Minibinder design against probable carboxylesterase clz11

The target is the probable carboxylesterase clz11 from Cochliobolus lunatus.

Target sequence: MAGDLWLVGDCTNHGGLSDAIIVSPDYRLLPEATGADIFDDVEAFWNWLHTSLPSLAQSYSWQAQPDLTRILCVGQSGGGSMAVHSALLHPEYSIKVIVSLYAPLYHNVPNLTVPRPRRILGTMPPPPRKAEGLIRSYIKQSKGSVRTGGNPFDMWELLLCLLQQGRLISLMNIKPDSRLDTPFLLRQVGKLPPLWLIHGEDDSVVGPSTICVHRVIF

Starting minibinder: MSDDDLDFIFARVRFNGGRVEVEVEDVPASSRRRPPPIAAFDMGWDRLSDEERRAVVRFLLRLLDEVDA

Modelled complex:
Amino acid sequence: MAGDLWLVGDCTNHGGLSDAIIVSPDYRLLPEATGADIFDDVEAFWNWLHTSLPSLAQSYSWQAQPDLTRILCVGQSGGGSMAVHSALLHPEYSIKVIVSLYAPLYHNVPNLTVPRPRRILGTMPPPPRKAEGLIRSYIKQSKGSVRTGGNPFDMWELLLCLLQQGRLISLMNIKPDSRLDTPFLLRQVGKLPPLWLIHGEDDSVVGPSTICVHRVIF
Amino acid sequence: MSDDDLDFIFARVRFNGGRVEVEVEDVPASSRRRPPPIAAFDMGWDRLSDEERRAVVRFLLRLLDEVDA
Repeated sequence: MAGDLWLVGDCTNHGGLSDAIIVSPDYRLLPEATGADIFDDVEAFWNWLHTSLPSLAQSYSWQAQPDLTRILCVGQSGGGSMAVHSALLHPEYSIKVIVSLYAPLYHNVPNLTVPRPRRILGTMPPPPRKAEGLIRSYIKQSKGSVRTGGNPFDMWELLLCLLQQGRLISLMNIKPDSRLDTPFLLRQVGKLPPLWLIHGEDDSVVGPSTICVHRVIF
Repeated sequence: MSDDDLDFIFARVRFNGGRVEVEVEDVPASSRRRPPPIAAFDMGWDRLSDEERRAVVRFLLRLLDEVDA
């Protein structure tokens, strides 16, 4: 699953050249990787941010320094899930605000688990037998490869097939990992920073809704 | 700082088999067109114009300021 994850930090400005620093990890993608792999990459990214980003600012002679006490975490789709899970798993990151754009937070829903021929993201995917064939062929062809980042539209047909066949969540969960268990994590967390959940009536991925903006304060 | 003069640094970080690779992009101030932040973000960072990127960053910084208030 593709999707941008951004950490947006305010910064101390030295001469008016920069007012913000935006850092975006290119984590590994489904179906080549698993959900556990993605969490490993995102956690490595956070560790890099805390241990290395200030030194990088010096190395590039930036006129601004990152303010790691004022971090906003924003993501779309898979990146939105990672934004929420970063705050759930790591209160020590001191994330000030989470913005999650149409993230698949509810994994056990029919649109994500039940094969259903339907219009998805404005496009009709191939018929079910062809869609499953495309998925199987891609996984076989890409066995052992690594894919990160990139334009989500480059793999559009594959994404539609994975969604239609309900394979996206099963591929994410192919290696069990407690970090993937959102209901369990929600029961364990005592507090989240302010959370903006944004969903559109583009319900083909995560379920029906009008474009809605929700602010959740815990 | 003026809303018209907002500037930022973008850094993309890639993890290739445990190696950290960083790409840094400076985005200077430019003339304003203000798309809705959702629509601009939904198109992906690499497809955004400078004006759209700045609009997204301004929106996000306002959210940070609001939380601190």

Every structure and binding outcome here comes from computation, and nothing has been measured.

Round 1 tries V20Y in a binder loop and L63F in its helix. What this variant does to predicted binding, relative to the starting design, is reduce it. Neither design can be placed reliably on the target, so contacts cannot explain why. The starting design remains the current lead.

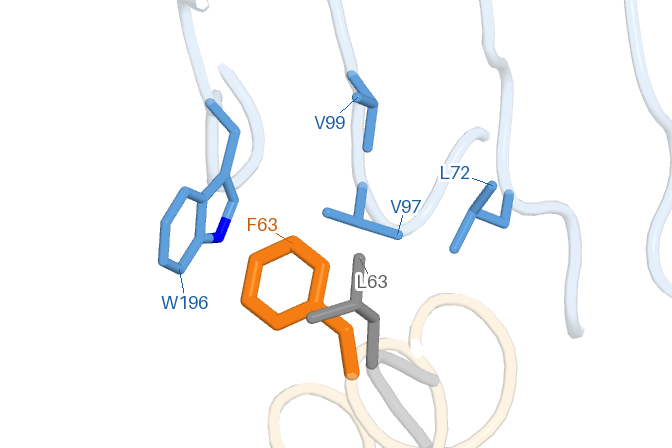
L63F with target Leu72, Val97, Val99 and Trp196, showing the old side chain in gray, the new one in orange and target residues in blue. Only one of the repeated predictions is pictured each time, with dashes for its possible hydrogen bonds; the text counts only contacts that most of the models share.

Round 2 tries D7G, P35I and P37V. Predicted binding after these replacements is far stronger, and a defined pose appears. In the binder's loops, Gly7 hydrogen-bonds through its backbone to target Asp19, while Ile35 rests against target Ala20, Ile21 and Ala64 and pairs with the backbone of Gln65 and Asp67. Val37, in the binder's third strand, touches target Leu53 and Pro66 and makes backbone hydrogen bonds with Arg70 and Leu72. Proline has no amide hydrogen to donate, so removing the prolines plausibly permits this pairing, although no replacement is tested alone. This becomes the current lead.

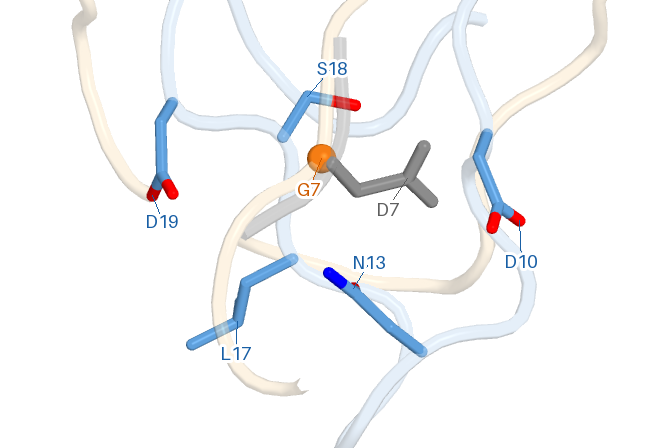
D7G with target Leu17, Ser18 and Asp19.

Round 3 tries R33Y, P36W and L60I. Against the target, these make for a far worse predicted binder. Binder loop residue 33 loses its salt bridge to target Asp19, and bulky Trp36 reaches target Ile71, Leu72 and Lys96. Binder helix residue 60 leaves target Val74 and Val99 for Trp6. The whole pose shifts, making the cause hard to assign.

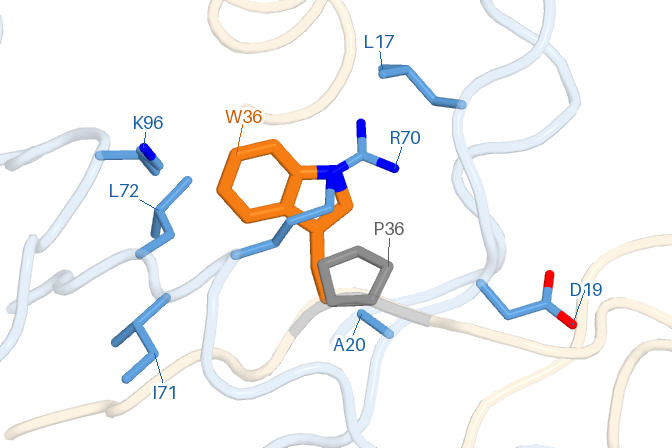
P36W with target Asp19, Arg70, Ile71, Leu72 and Lys96.

Round 4 tries F10Y and F59R. Relative to the current lead, the pair improves predicted binding. Tyr10, in the binder's first strand, stays against target Ile22 and Ser24 but leaves Trp6. In the binder's helix, Phe59 only grazes the target, whereas Arg59 lies along target Trp6 and Leu7 and hydrogen-bonds to the Trp6 backbone. A long side chain with a polar tip may suit that spot, though either replacement could be responsible. Both are carried forward.

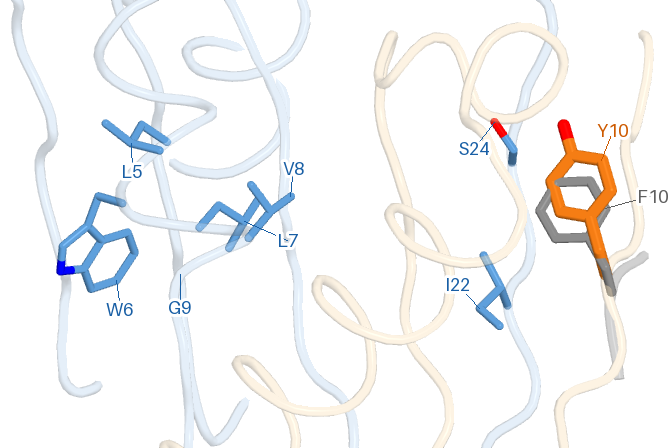
F10Y with target Trp6, Ile22 and Ser24.

Round 5 tries S30R and A40E. Modelled binding afterwards is about the same. Binder loop residue 30 gives up its hydrogen bond to target Asp19, while Glu40 in the third strand hydrogen-bonds to target Ser24 and keeps the backbone pairing with Val23. The effects may cancel or both be small, and the current lead stays.

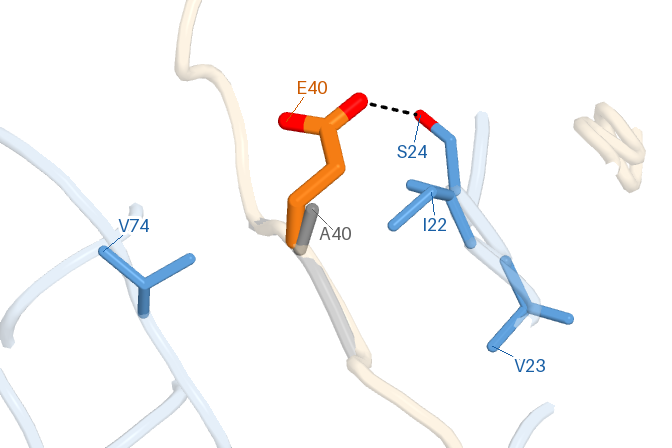
A40E with target Val23 and Ser24.

Round 6 tries R14S, V24E and R47M, which make for a worse predicted binder. The salt bridge from binder Arg14 to target Asp26 disappears, Glu24 puts a charge beside target Tyr60 and Trp62, and Met47 only brushes target Asn151 and Pro152, where arginine sits closer. The pose also moves, taking binder Phe15 off target Phe45 and Trp48.

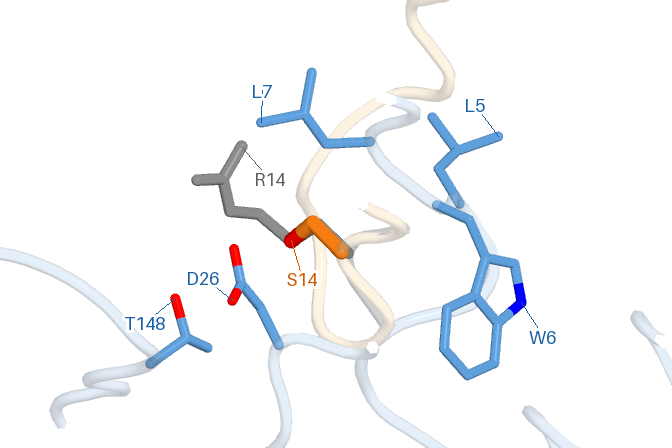
R14S with target Trp6, Leu7 and Asp26.

Round 7 tries R34L and M43F, both in loops. What they do to predicted binding is reduce it. Binder Leu34 retains contact with target Asp67 and Arg70. Binder Met43 lies across target Val74, Gly75, Gln76 and Leu101, whereas the Phe43 ring meets Val74 and Leu7. Binder Phe15 also loses its backbone pairing with target Asp26, but the contacts do not single out a cause.

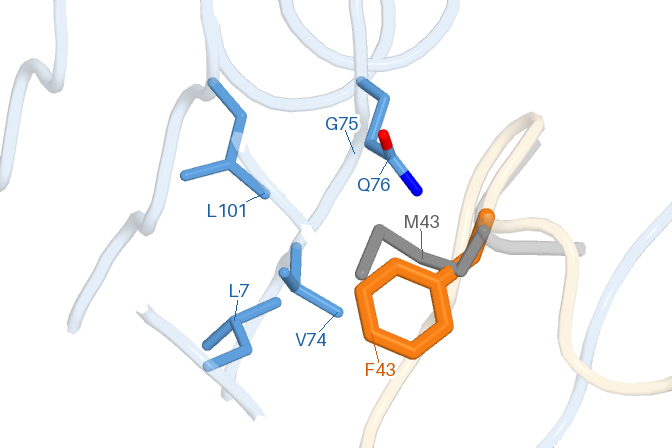
M43F with target Leu7, Val74, Gln76 and Leu101.

Round 8 tries L6D, V37P and R47S. Computed binding after these is far weaker. Binder Asp6 gains a hydrogen bond to target Ser18, but Ser47 hardly reaches target Asn151, and Pro37 has no lasting contact in the shifted pose. Losing the backbone pairing with target Arg70 and Leu72 is a likely cause, since proline interrupts a strand's hydrogen bonding.

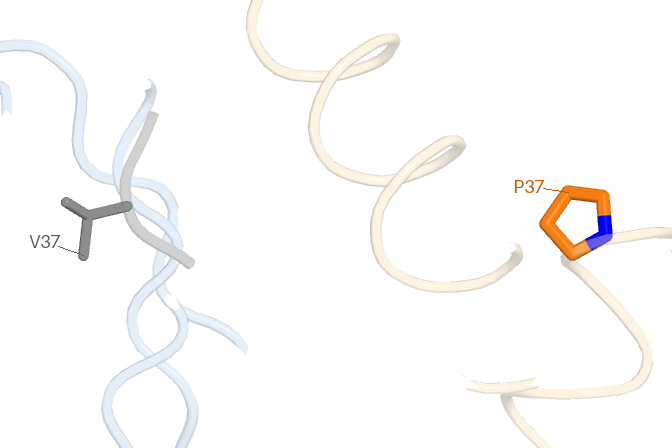
V37P with the old binder laid onto the new pose, and no target residue near enough to draw.

Round 9 tries V20L, V37M and V56W. Against the target, the set is expected to make a worse binder. Binder Leu20 still touches target Trp48, and Trp56 trades target Leu7 for Leu101. Binder Met37 keeps its backbone pairing and extends to target Ile21, Val23 and Leu49, yet binder Arg14 and Phe15 lose their bonds to target Asp26. The added bulk may disturb the fit elsewhere.

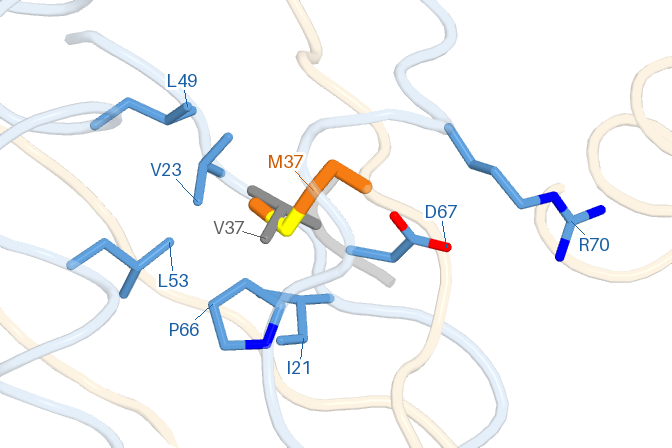
V37M with target Ile21, Val23, Leu49, Leu53 and Pro66.

Round 10 tries F8A, F41L and D65E. This variant does essentially nothing to predicted binding and is not kept. Binder residue 8 exchanges side-chain contact with target Ile22 for backbone bonds to Ser18 and Ala20, and binder Glu65 hydrogen-bonds to the target backbone from Gly15 to Leu17. Binder Leu41 loses target Phe45 and Trp46 but remains against Pro25, Met82 and Ala83, suggesting that a smaller hydrophobic residue can serve there.

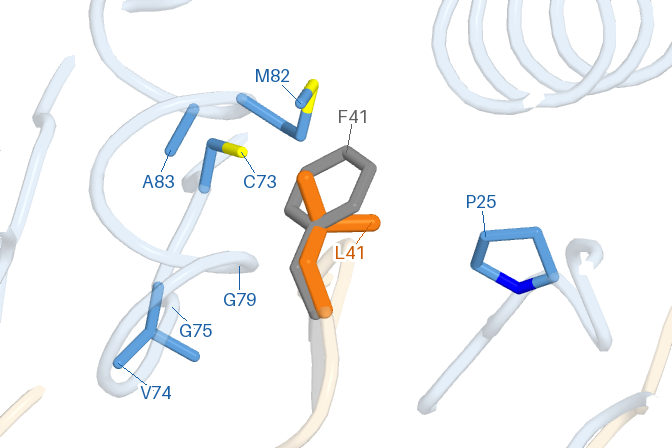
F41L with target Pro25, Cys73, Met82 and Ala83.

Round 11 tries V37P, I38P and R59F. Predicted binding after these is weaker. The pose changes, and none of the replaced residues holds a steady contact. In the current lead, binder Val37 pairs with target Arg70 and Leu72, and binder Ile38 with target Ile21 and Val23, so the prolines probably disrupt both edges of the third strand.

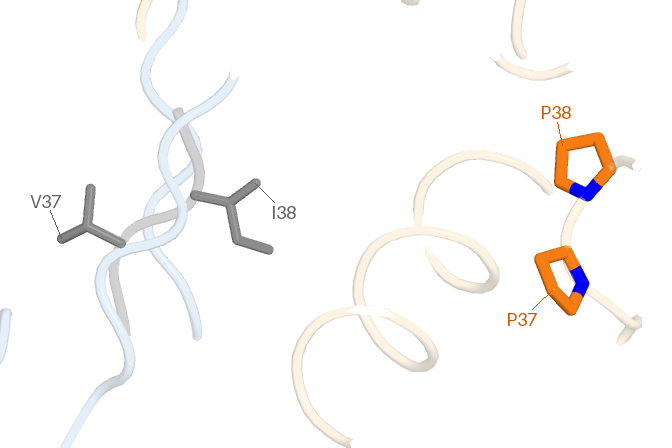
V37P and I38P with the old binder superimposed on the new pose, and no target residue within drawing range.

Round 12 tries R19P, R33G and A39V, which make for a better predicted binder. Binder residue 19 has no persistent target contact either way, while Gly33 adds a backbone bond to target Gln63. Binder Val39 keeps pairing with target Leu72 and Val74, and its side chain reaches Pro25 and Cys73 as well as Phe45 and Trp46. Valine favors strands and may fill this hydrophobic space better, though the loop replacements could also contribute. This becomes the current lead.

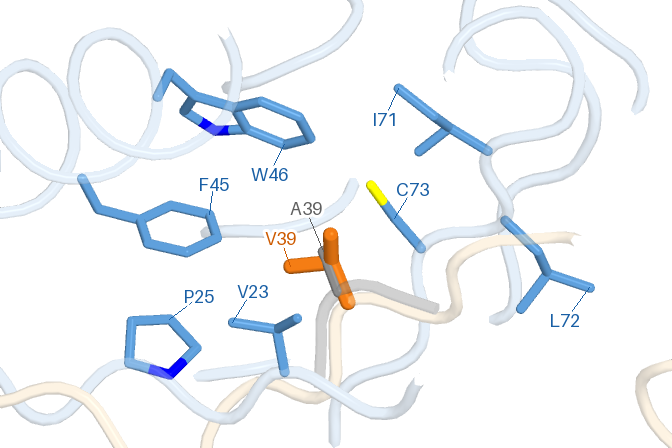
A39V with target Pro25, Phe45, Trp46 and Cys73.

Round 13 tries D42G and M43F. Relative to the current lead, they leave modelled binding essentially unchanged and are dropped. Binder Gly42 loses the hydrogen bonds to target Tyr27, Gln76 and Gly79, while binder Phe43 stays against target Val74 and Gln76. Those polar bonds seem dispensable here, and Phe43 is apparently not always harmful.

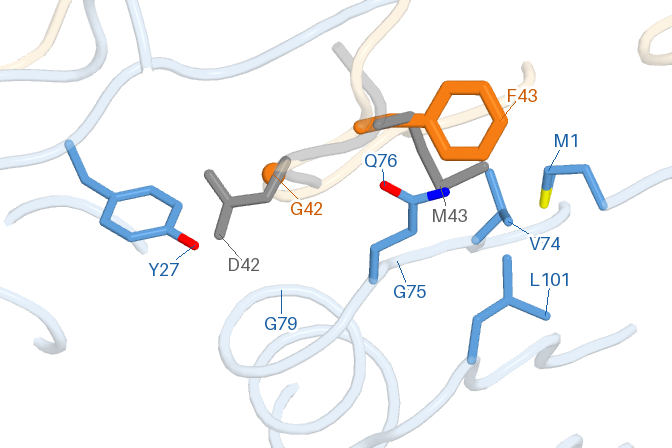
M43F and D42G with target Tyr27, Val74, Gln76 and Gly79.

Round 14 tries V13I, V37P and M43G. Predicted binding afterwards is far weaker, with no reliable pose left to inspect. Proline at binder position 37 is again a suspect. However, binder Val13 normally pairs with target Ser24 and Asp26 beside Trp48, and Gly43 removes an interface side chain, so either replacement may add to the damage.

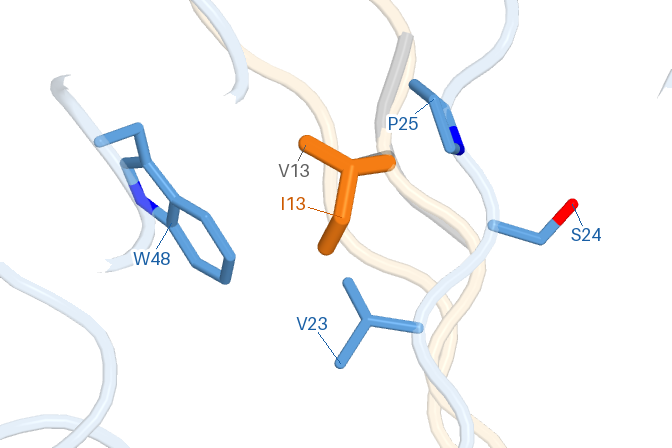
V13I with target Val23, Ser24, Pro25 and Trp48.

Round 15 tries A11V and A40E. Against the target, these make for a roughly unchanged predicted binder, and the current lead stays. Binder Val11 keeps its strand pairing and adds contact with target Leu56 and Trp62, while Glu40 again bonds to target Ser24. Losses elsewhere, including the salt bridge from binder Arg34 to target Asp67, may offset this.

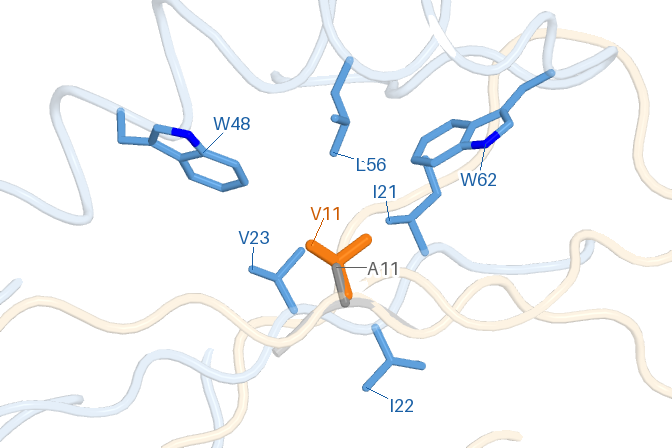
A11V with target Ile22, Leu56 and Trp62.

Round 16 tries A11V, F41I and M43F. What they do to computed binding is essentially nothing, and they are not kept. Binder Val11 again reaches target Leu56 and Trp62. Binder Ile41 loses target Phe45 but preserves the pairing with Val74 and Gln76, and binder Phe43 contacts target Leu7, Val74 and Leu101. These sites seem to tolerate hydrophobic exchanges.

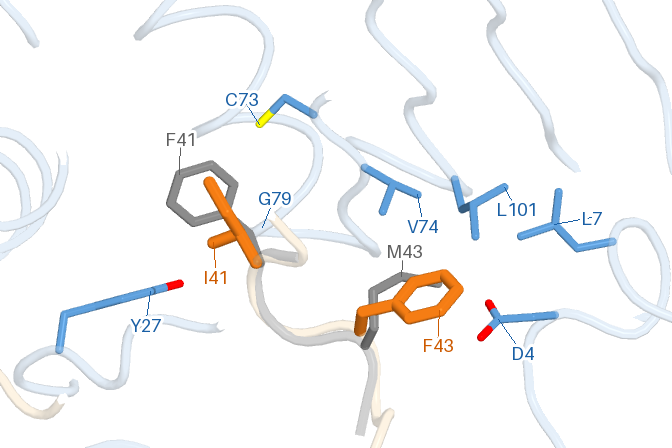
F41I and M43F with target Leu7, Tyr27, Cys73, Val74 and Leu101.

Round 17 tries F15M, R34P and R59F. Predicted binding after these is about the same, so the current lead stands. Binder Met15 keeps target Asp41, Ala44 and Phe45 but loses Trp48, and binder Pro34 touches target Asp67 without the salt bridge. Binder Phe59 finds other neighbors, including target Val8, Val99 and Ile198, which suggests that arginine is not essential there.

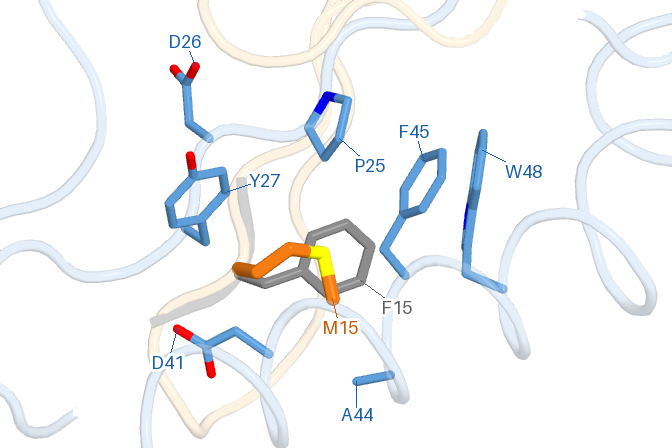
F15M with target Asp26, Asp41, Ala44, Phe45 and Trp48.

The best design overall comes from round 12 and is predicted to bind far better than the start, with a confidently modelled interface. It carries D7G, F10Y, R19P, R33G, P35I, P37V, A39V and F59R.

Final sequence: MSDDDLGFIYARVRFNGGPVEVEVEDVPASSRGRIPVIVAFDMGWDRLSDEERRAVVRRLLRLLDEVDA

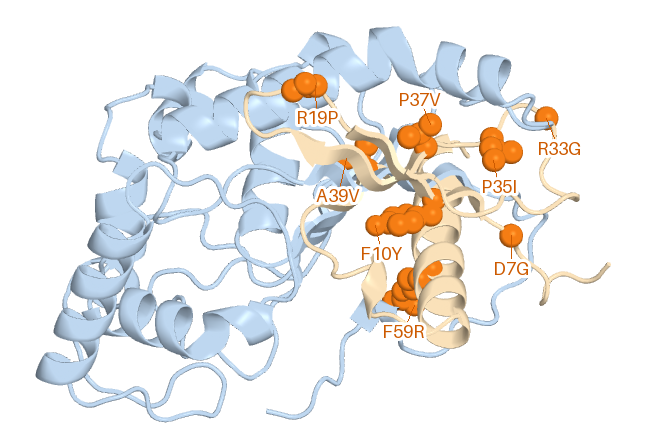
The final complex, with the target in pale blue, the binder in pale orange and side chains that differ from the start as orange spheres.

What the predictions favor most is backbone pairing. Binder residues 35 to 41 run between target segments Ile21 to Ser24 and Gln65 to Gln76, while binder residues 9 to 15 pair along target Ala20 to Asp26. On that framework they favor hydrophobic binder side chains: isoleucine at 35 and 38, valine at 37 and 39, and phenylalanine at 15 and 41 near target Phe45. Methionine at 15 and leucine or isoleucine at 41 are tolerated in the combinations tried. Binder Met43 and Leu60 cover the nonpolar surface around target Val74, and glycines at binder positions 7 and 33 accompany predicted gains.

The main thing to avoid is proline at binder position 37, and probably 38, although the loop accommodates it at 34 and 36. The predictions also disfavor the combinations that add bulk at binder positions 36, 37 or 56, and the one that puts a charge at 24 beside target Trp62. Because every round changes several residues, these single-position preferences remain inferences.